# Designing a nanobody against ribosomal protein bS20

The target is small ribosomal subunit protein bS20 from unclassified Candidatus Dependentiae.

Target sequence: MANTKSAKKNIRKSEQRRLVNASRRTAVKTSIKKVNVALEAGATKEVAEQLLRTVSAELGRAKSKGTIHRNAAARRMSRLAKKVAGAYATK

Starting nanobody, numbered sequentially along the chain: DVQLVESGGGSVQAGGSLRLSCAASGKTSGIDFMGWFRQAPGKEREGVAAGLTGDDYAYYADSVKGRFTVSLDNAENTVYLQMNSLKPEDTALYYCAARIILDSRRRPGAVKRYWGQGTQVTVSS

In silico complex, binder last:
Amino acid sequence: MANTKSAKKNIRKSEQRRLVNASRRTAVKTSIKKVNVALEAGATKEVAEQLLRTVSAELGRAKSKGTIHRNAAARRMSRLAKKVAGAYATK
Amino acid sequence: DVQLVESGGGSVQAGGSLRLSCAASGKTSGIDFMGWFRQAPGKEREGVAAGLTGDDYAYYADSVKGRFTVSLDNAENTVYLQMNSLKPEDTALYYCAARIILDSRRRPGAVKRYWGQGTQVTVSS
Repeated sequence: MANTKSAKKNIRKSEQRRLVNASRRTAVKTSIKKVNVALEAGATKEVAEQLLRTVSAELGRAKSKGTIHRNAAARRMSRLAKKVAGAYATK
Repeated sequence: DVQLVESGGGSVQAGGSLRLSCAASGKTSGIDFMGWFRQAPGKEREGVAAGLTGDDYAYYADSVKGRFTVSLDNAENTVYLQMNSLKPEDTALYYCAARIILDSRRRPGAVKRYWGQGTQVTVSS
């Protein structure tokens, strides 16, 4: 049983990292939800595009911190951007 | 399927308040979005306020932010719209809308949308 000071410190650092990563994943998930709710609620193109920029920022932050792999971030952003573009393509 | 019944509309003077309700009944399993839209004479229908079930986030049109509050009662499958500081330009037919996830093996992510008949809100100056 590891009761050393170093082992207890490492457990606390690992738990803190897990909590930060969970918060980052939640922020990404929330920003994507805001876009989808806005589209479903008939928001203007300008509002949807502003929310999409927030998603881009949250995905970029999650990628640089290693929370999400760069390919997964790119796929999520590409799908969401296509959805937004499609919602406002008609004239 | 799903029926949406609005209530709470009526006439009120400017500065007044109204509270709209919309109850969903029938096969309500899978509702993930409920919200309010409105259409005034001679104008296009616009989204007013909406939210996802199980989520605190709510969308509001800029014209109603700070005056209207949407809330969802998941246990009752009911969405409310508290309308404060009403203005004549808020006069419209208000519709409840709901979205159901139809997640099928053949068409994942499929949805179906339902609309109520509408309830009239009239705000006189």

Every structure and binding outcome described here is a computed prediction, not a measurement.

## Trial 1: Phenylalanine in place of Tyr57

What happens when the binder's Tyr57, in CDR2, becomes phenylalanine?

Prediction: The modelled interaction gets weaker. Tyr57 rests against the target's Lys34 and Val37, but the variant cannot be placed reliably. Only a hydroxyl is removed, which suggests that this position benefits from a polar group or extra reach. The starting design remains the parent, the best design so far.

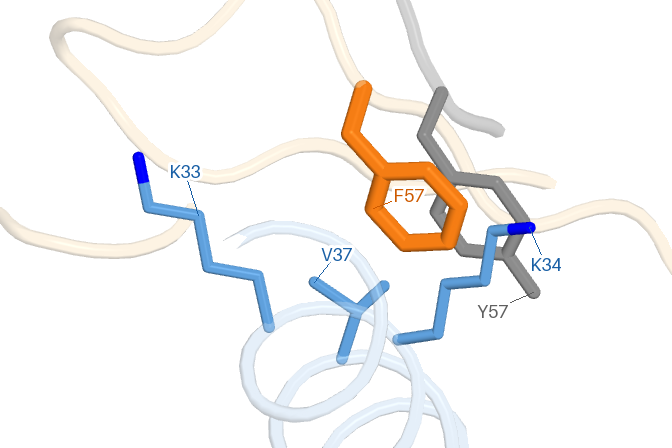
Phenylalanine replacing Tyr57 near the target's Lys33, Lys34 and Val37, with the old side chain gray, the new one orange and target residues blue. Only one of the repeated predictions is pictured each time, with dashes for its possible hydrogen bonds; a bond that most other predictions lack is treated as absent in the text.

## Trial 2: Tryptophan in place of Tyr57, threonine in place of Ile101, tyrosine in place of Arg113

How does the binder fare with one substitution in CDR2 and two in CDR3?

Prediction: Computed binding is essentially unchanged. Trp57 keeps the contacts with the target's Lys34 and Val37 and also reaches its Leu51. Tyr113 stays against the target's Glu40, trading a salt bridge for a hydrogen bond. Neither residue at position 101 touches the target consistently.

The pose shifts. The binder's Asp32 takes over from Asp55 in pairing with the target's Lys33. The binder's Phe33 leaves the target's Glu40 and meets its Val37, which the binder's Leu52 releases. Gains and losses may cancel, and the parent stays.

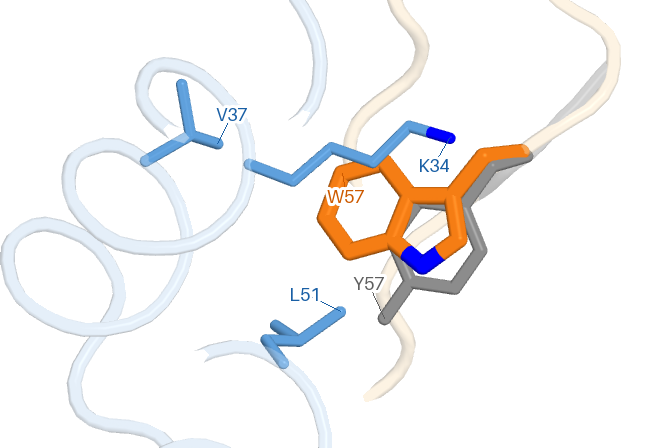
Tryptophan replacing Tyr57 beside the target's Lys34, Val37 and Leu51, with the old binder laid onto the new pose.

## Trial 3: Methionine in place of Phe33, tryptophan in place of Tyr57, valine in place of Ile100

What follows from changing one residue in each CDR?

Prediction: The modelled interface improves. In CDR1, Phe33 lies against the target's Glu40 and Ala41, whereas Met33 meets its Val37, a good nonpolar match. The broad Trp57 ring again adds the target's Leu51. Position 100 has no lasting contact before or after.

As the pose shifts, the binder's framework Gly47 forms a backbone-to-backbone hydrogen bond with the target's Ala41. Asp32 again replaces Asp55 as the partner of the target's Lys33, and the binder's Arg99 stops resting on Glu40 but keeps its salt bridge there. No single substitution can take the credit, and all three pass into the new parent.

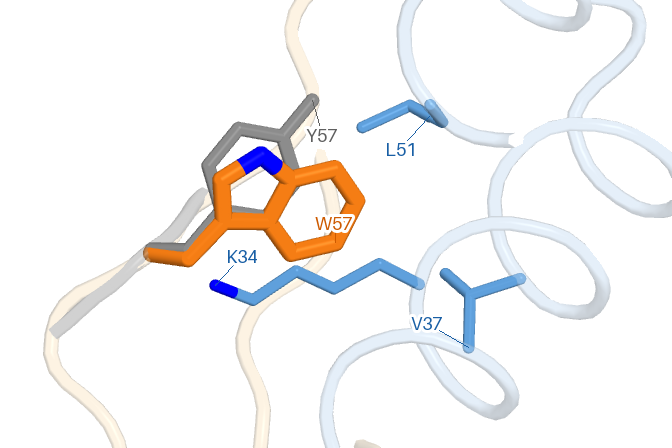
Tryptophan replacing Tyr57, with the target's Lys34, Val37 and Leu51 drawn and the old binder laid onto the new pose.

## Trial 4: Threonine in place of Ser104

Does an extra methyl group on this CDR3 residue matter?

Prediction: Predicted binding is about the same. Neither side chain has a steady partner on the target, so the methyl probably has little to act on. The parent keeps serine.

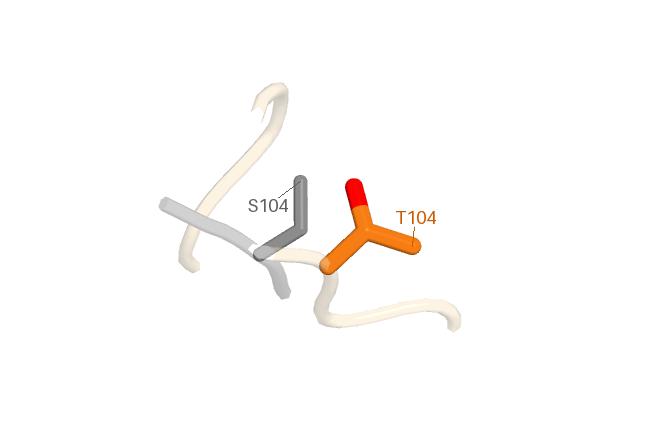
Threonine replacing Ser104, with no target residue close enough to draw.

## Trial 5: Glutamate in place of Leu52

What does a negative charge do at this CDR2 position?

Prediction: Computed binding goes down sharply. Leu52 lies against the target's Lys33, Lys34 and Val37, while the variant has no dependable pose. Lysines might seem to invite an acid, but their long carbon stems, together with valine, offer a greasy surface that probably suits leucine better. Leu52 stays.

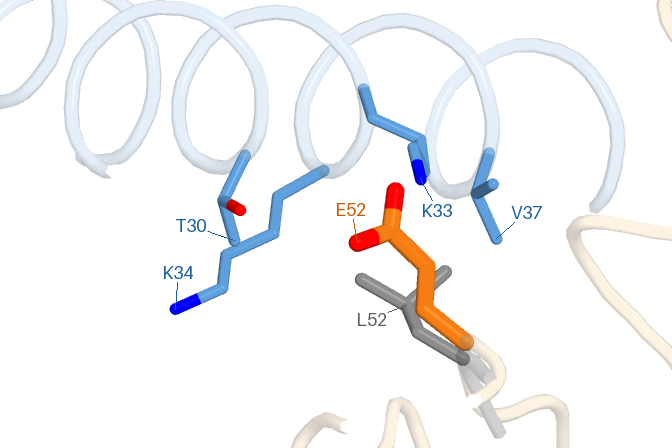
Glutamate replacing Leu52 near the target's Thr30, Lys33, Lys34 and Val37, with the variant laid onto the parent's pose.

## Trial 6: Tyrosine in place of Leu52, phenylalanine in place of Trp57, lysine in place of Arg99

How do two new rings in CDR2 and a different base in CDR3 affect the binder?

Prediction: The variant is predicted to bind far more weakly. In the parent, Leu52 and Trp57 together cover the target's Lys33, Lys34, Val37 and Leu51, and Arg99 pairs with its Glu40. Altering all three leaves no trustworthy pose, so the blame cannot be divided. None is kept.

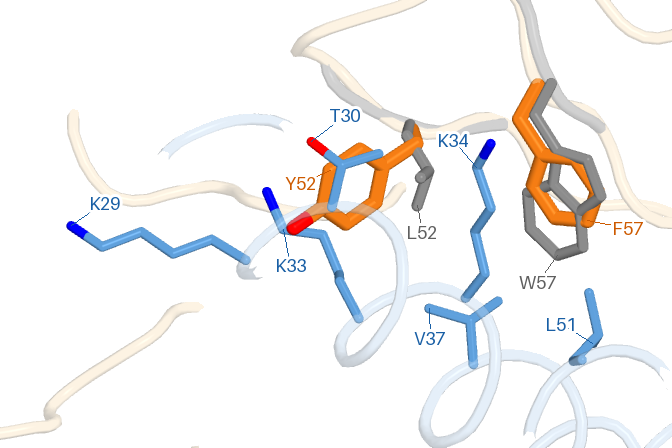
Tyrosine replacing Leu52 and phenylalanine replacing Trp57, laid onto the parent's pose near the target's Lys29, Thr30, Lys33, Lys34, Val37 and Leu51.

## Trial 7: Glutamate in place of Asp55

What is the effect of lengthening this CDR2 acid by one carbon?

Prediction: Predicted binding is reduced. Asp55 touches the target's Thr30 and forms a salt bridge with its Lys34. Glu55 keeps the Thr30 contact and adds a hydrogen bond there, but loses the bridge. The binder's Arg113 also loses its bridge to the target's Glu40. The shorter acid seems to position its charge better, and it stays.

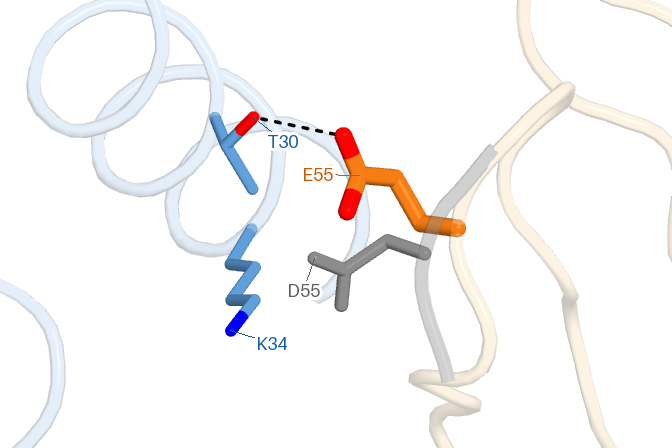
Glutamate replacing Asp55 beside the target's Thr30 and Lys34.

## Trial 8: Isoleucine in place of Met33

How does a branched side chain compare with methionine in CDR1?

Prediction: The modelled interface deteriorates. Both residues touch the target's Val37, but with isoleucine the binder's Asp32 no longer rests on the target's Lys33, and its Arg99 loses the salt bridge to Glu40. Branching near the backbone may disturb these neighbours. The parent retains methionine.

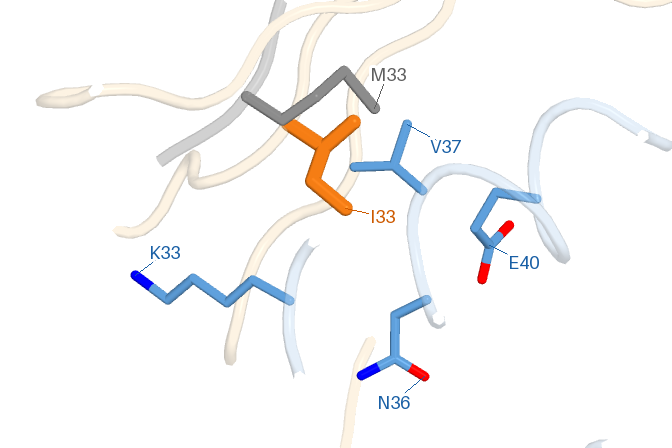
Isoleucine replacing Met33 near the target's Lys33, Asn36, Val37 and Glu40.

## Trial 9: Phenylalanine in place of Trp57

What happens when this CDR2 ring shrinks and nothing else changes?

Prediction: The modelled interaction gets much weaker. Trp57 spans the target's Lys34, Val37 and Leu51, and with phenylalanine the pose becomes uncertain. Tyrosine and tryptophan are both larger and both can donate a hydrogen bond, so either size or polarity could explain their advantage. Trp57 stays.

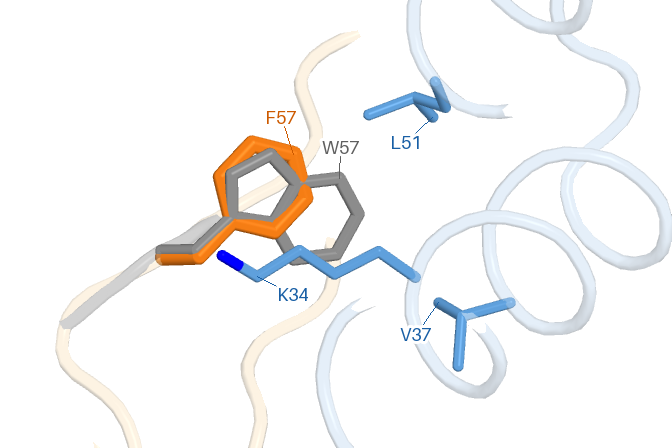
Phenylalanine replacing Trp57 near the target's Lys34, Val37 and Leu51, with the variant laid onto the parent's pose.

## Trial 10: Glycine in place of Tyr59

How does the binder respond to having no side chain at this CDR2 position?

Prediction: Computed binding drops steeply. Tyr59 covers the target's Ala41 and Ala43, where a helix gives way to a loop, and the glycine variant finds no reliable placement. Small alanines probably leave room for a broad ring, which glycine cannot fill. The parent keeps tyrosine.

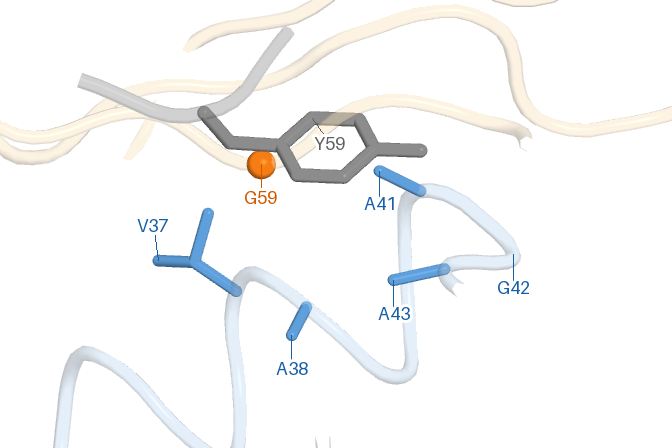
Glycine replacing Tyr59 near the target's Val37, Ala38, Ala41, Gly42 and Ala43.

## Trial 11: Threonine in place of Ile101

What does a smaller, more polar residue do here in CDR3?

Prediction: Predicted binding is improved. Neither residue maintains contact with the target, so the contacts do not explain the gain. An effect on the loop's shape is one possibility. Thr101 is carried into the new parent.

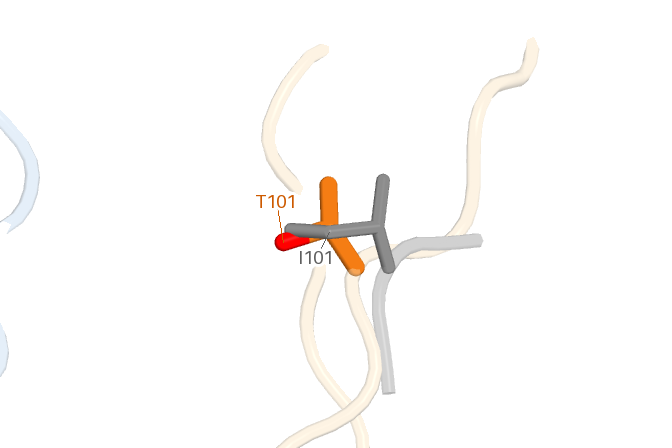
Threonine replacing Ile101, with no target residue near enough to show.

## Trial 12: Tyrosine in place of Arg113

What comes of exchanging this CDR3 charge for an aromatic ring?

Prediction: The design is predicted to bind more tightly. In this parent, Arg113 simply leans on the target's Glu40. Tyr113 keeps that contact and adds a hydrogen bond, which plausibly explains the gain. The binder's Arg99 also reaches the target's Val37, while its framework Phe37 parts from Glu40.

This variant becomes the parent. Thr101 and Tyr113 were both in the neutral combination of trial 2, so their value may depend on the surrounding residues.

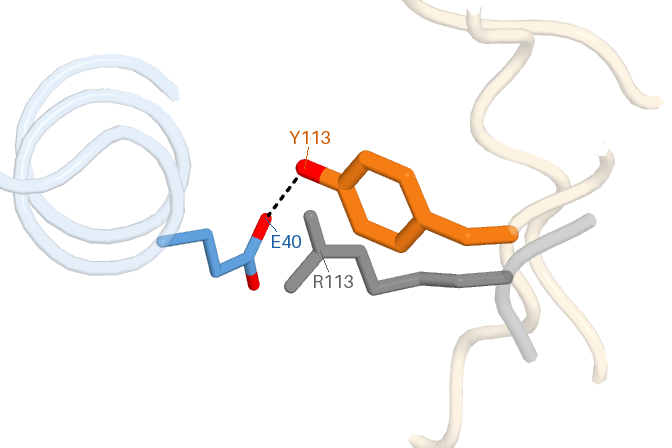
Tyrosine replacing Arg113 beside the target's Glu40.

## Trial 13: Glycine in place of Asp32

What happens when this CDR1 acid is removed?

Prediction: The modelled interaction holds roughly steady. Asp32 lies against the target's Lys33 and forms a salt bridge with it, while glycine only grazes it. The bridge apparently adds little, perhaps because water competes for both charges. The parent keeps Asp32.

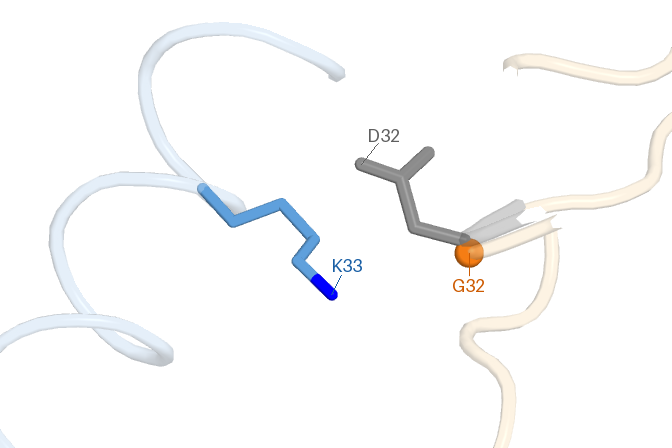
Glycine replacing Asp32 beside the target's Lys33.

## Trial 14: Arginine in place of Tyr59

How does a long, positive side chain compare with this CDR2 ring?

Prediction: The modelled interface deteriorates severely. The parent's Tyr59 sits on the target's Ala38, Ala41 and Ala43, but the variant has no convincing pose. Alanines offer no charge to pair with, and the glycine and arginine results together suggest a need for the ring's flat surface. Tyr59 stays.

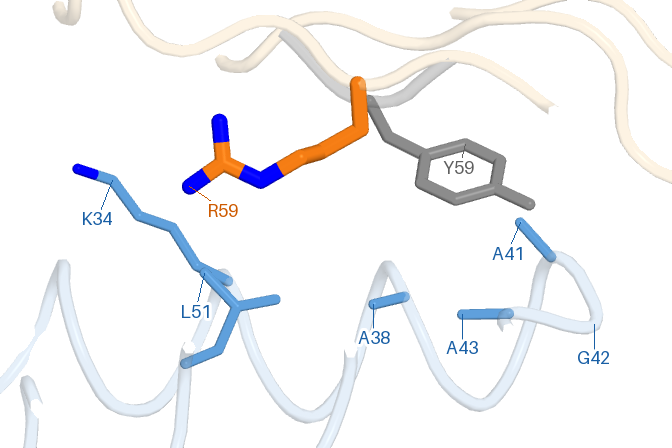
Arginine replacing Tyr59, laid onto the parent's pose near the target's Lys34, Ala38, Ala41, Gly42, Ala43 and Leu51.

## Trial 15: Valine in place of Met33

What does a shorter nonpolar residue do in CDR1?

Prediction: Computed binding goes down. Valine keeps methionine's contact with the target's Val37 and adds its Lys33, and the binder's Phe37 regains Glu40. However, the binder's Arg99 loses both Val37 and its salt bridge to Glu40, ending up near the like-charged Lys33. Tyr113 loses its hydrogen bond to Glu40 too. As with isoleucine, a branched residue seems to unsettle the nearby polar contacts. Met33 stays.

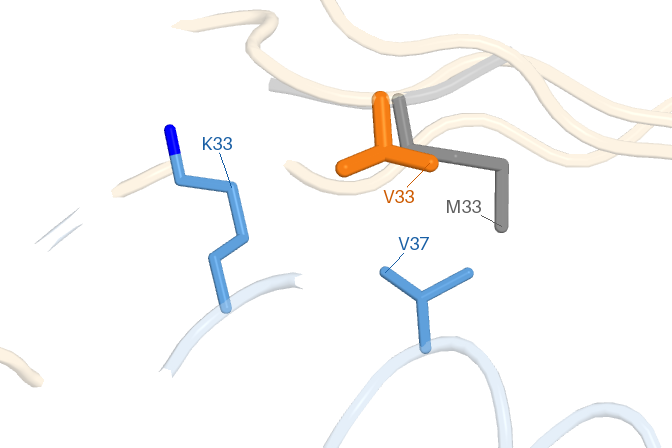
Valine replacing Met33 beside the target's Lys33 and Val37.

## Trial 16: Phenylalanine in place of Leu52

How does a larger nonpolar residue fare at this CDR2 position?

Prediction: Predicted binding is greatly reduced. In this parent, Leu52 touches the target's Lys33 and Lys34. Phenylalanine keeps both and adds the target's Val37, but the binder's Trp57 loses its own contact with that valine. The ring may crowd its neighbour, though this exchange hardly accounts for so large a loss. The parent keeps leucine.

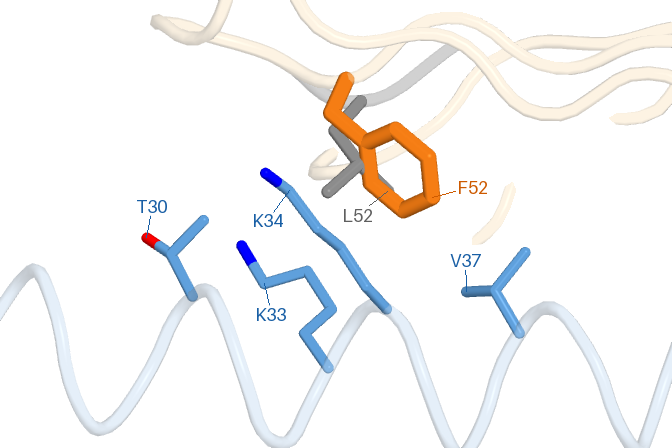
Phenylalanine replacing Leu52 near the target's Thr30, Lys33, Lys34 and Val37.

## Trial 17: Tryptophan in place of Thr53, phenylalanine in place of Trp57, phenylalanine in place of Arg99

What results from these three aromatic substitutions in CDR2 and CDR3?

Prediction: The modelled interaction becomes far weaker, and no pose can be trusted. In the parent, Thr53 has no regular target contact, Trp57 covers the target's Lys34, Val37 and Leu51, and Arg99 touches Val37 and pairs with Glu40. Phe57 was already very damaging alone, so the other two substitutions cannot be judged. The parent stands.

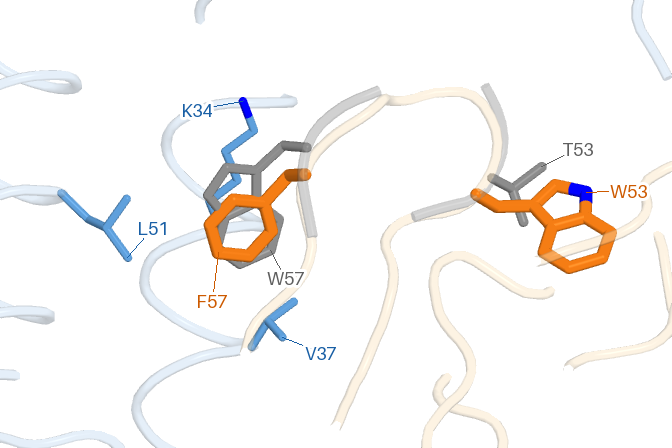
Tryptophan replacing Thr53 and phenylalanine replacing Trp57, with the target's Lys34, Val37 and Leu51 drawn.

## The resulting design

The best design comes from trial 12 and carries Met33, Trp57, Val100, Thr101 and Tyr113. It is predicted to bind far more tightly than the starting nanobody, with a confidently modelled interface.

Final sequence: DVQLVESGGGSVQAGGSLRLSCAASGKTSGIDMMGWFRQAPGKEREGVAAGLTGDDWAYYADSVKGRFTVSLDNAENTVYLQMNSLKPEDTALYYCAARVTLDSRRRPGAVKYYWGQGTQVTVSS

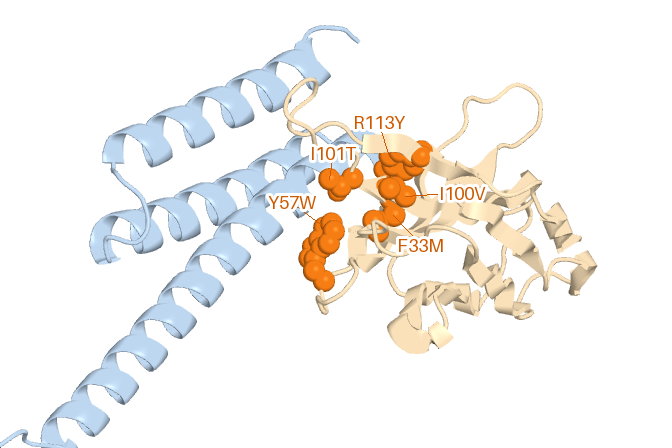
The whole final complex, with the target pale blue, the binder pale orange and side chains that differ from the start as orange spheres.

## What this target wants from a binder

The predictions favor close nonpolar contact along the target's helix around Lys33, Lys34 and Val37, extending to Leu51 and the nearby alanines. The binder's CDR2 carries much of this, with compact leucine at 52, large tryptophan at 57 and a tyrosine ring at 59. Flexible methionine at binder position 33 completes the cover of the target's Val37, and the framework's Phe37 and Gly47 meet the target's Ala41.

Around this core, the favored polar partners are a short acid at 55 for the target's Lys34, and Arg99 with Tyr113 for its Glu40, although Arg99 was never changed alone. Threonine is favored at 101 for reasons the contacts do not show, while positions 32 and 104 tolerate the substitutions tried.

The predictions argue against phenylalanine at 57, an acid or a ring at 52, glycine or arginine at 59, glutamate at 55, and isoleucine or valine at 33. A new contact is a poor guide on its own when neighbouring residues lose theirs.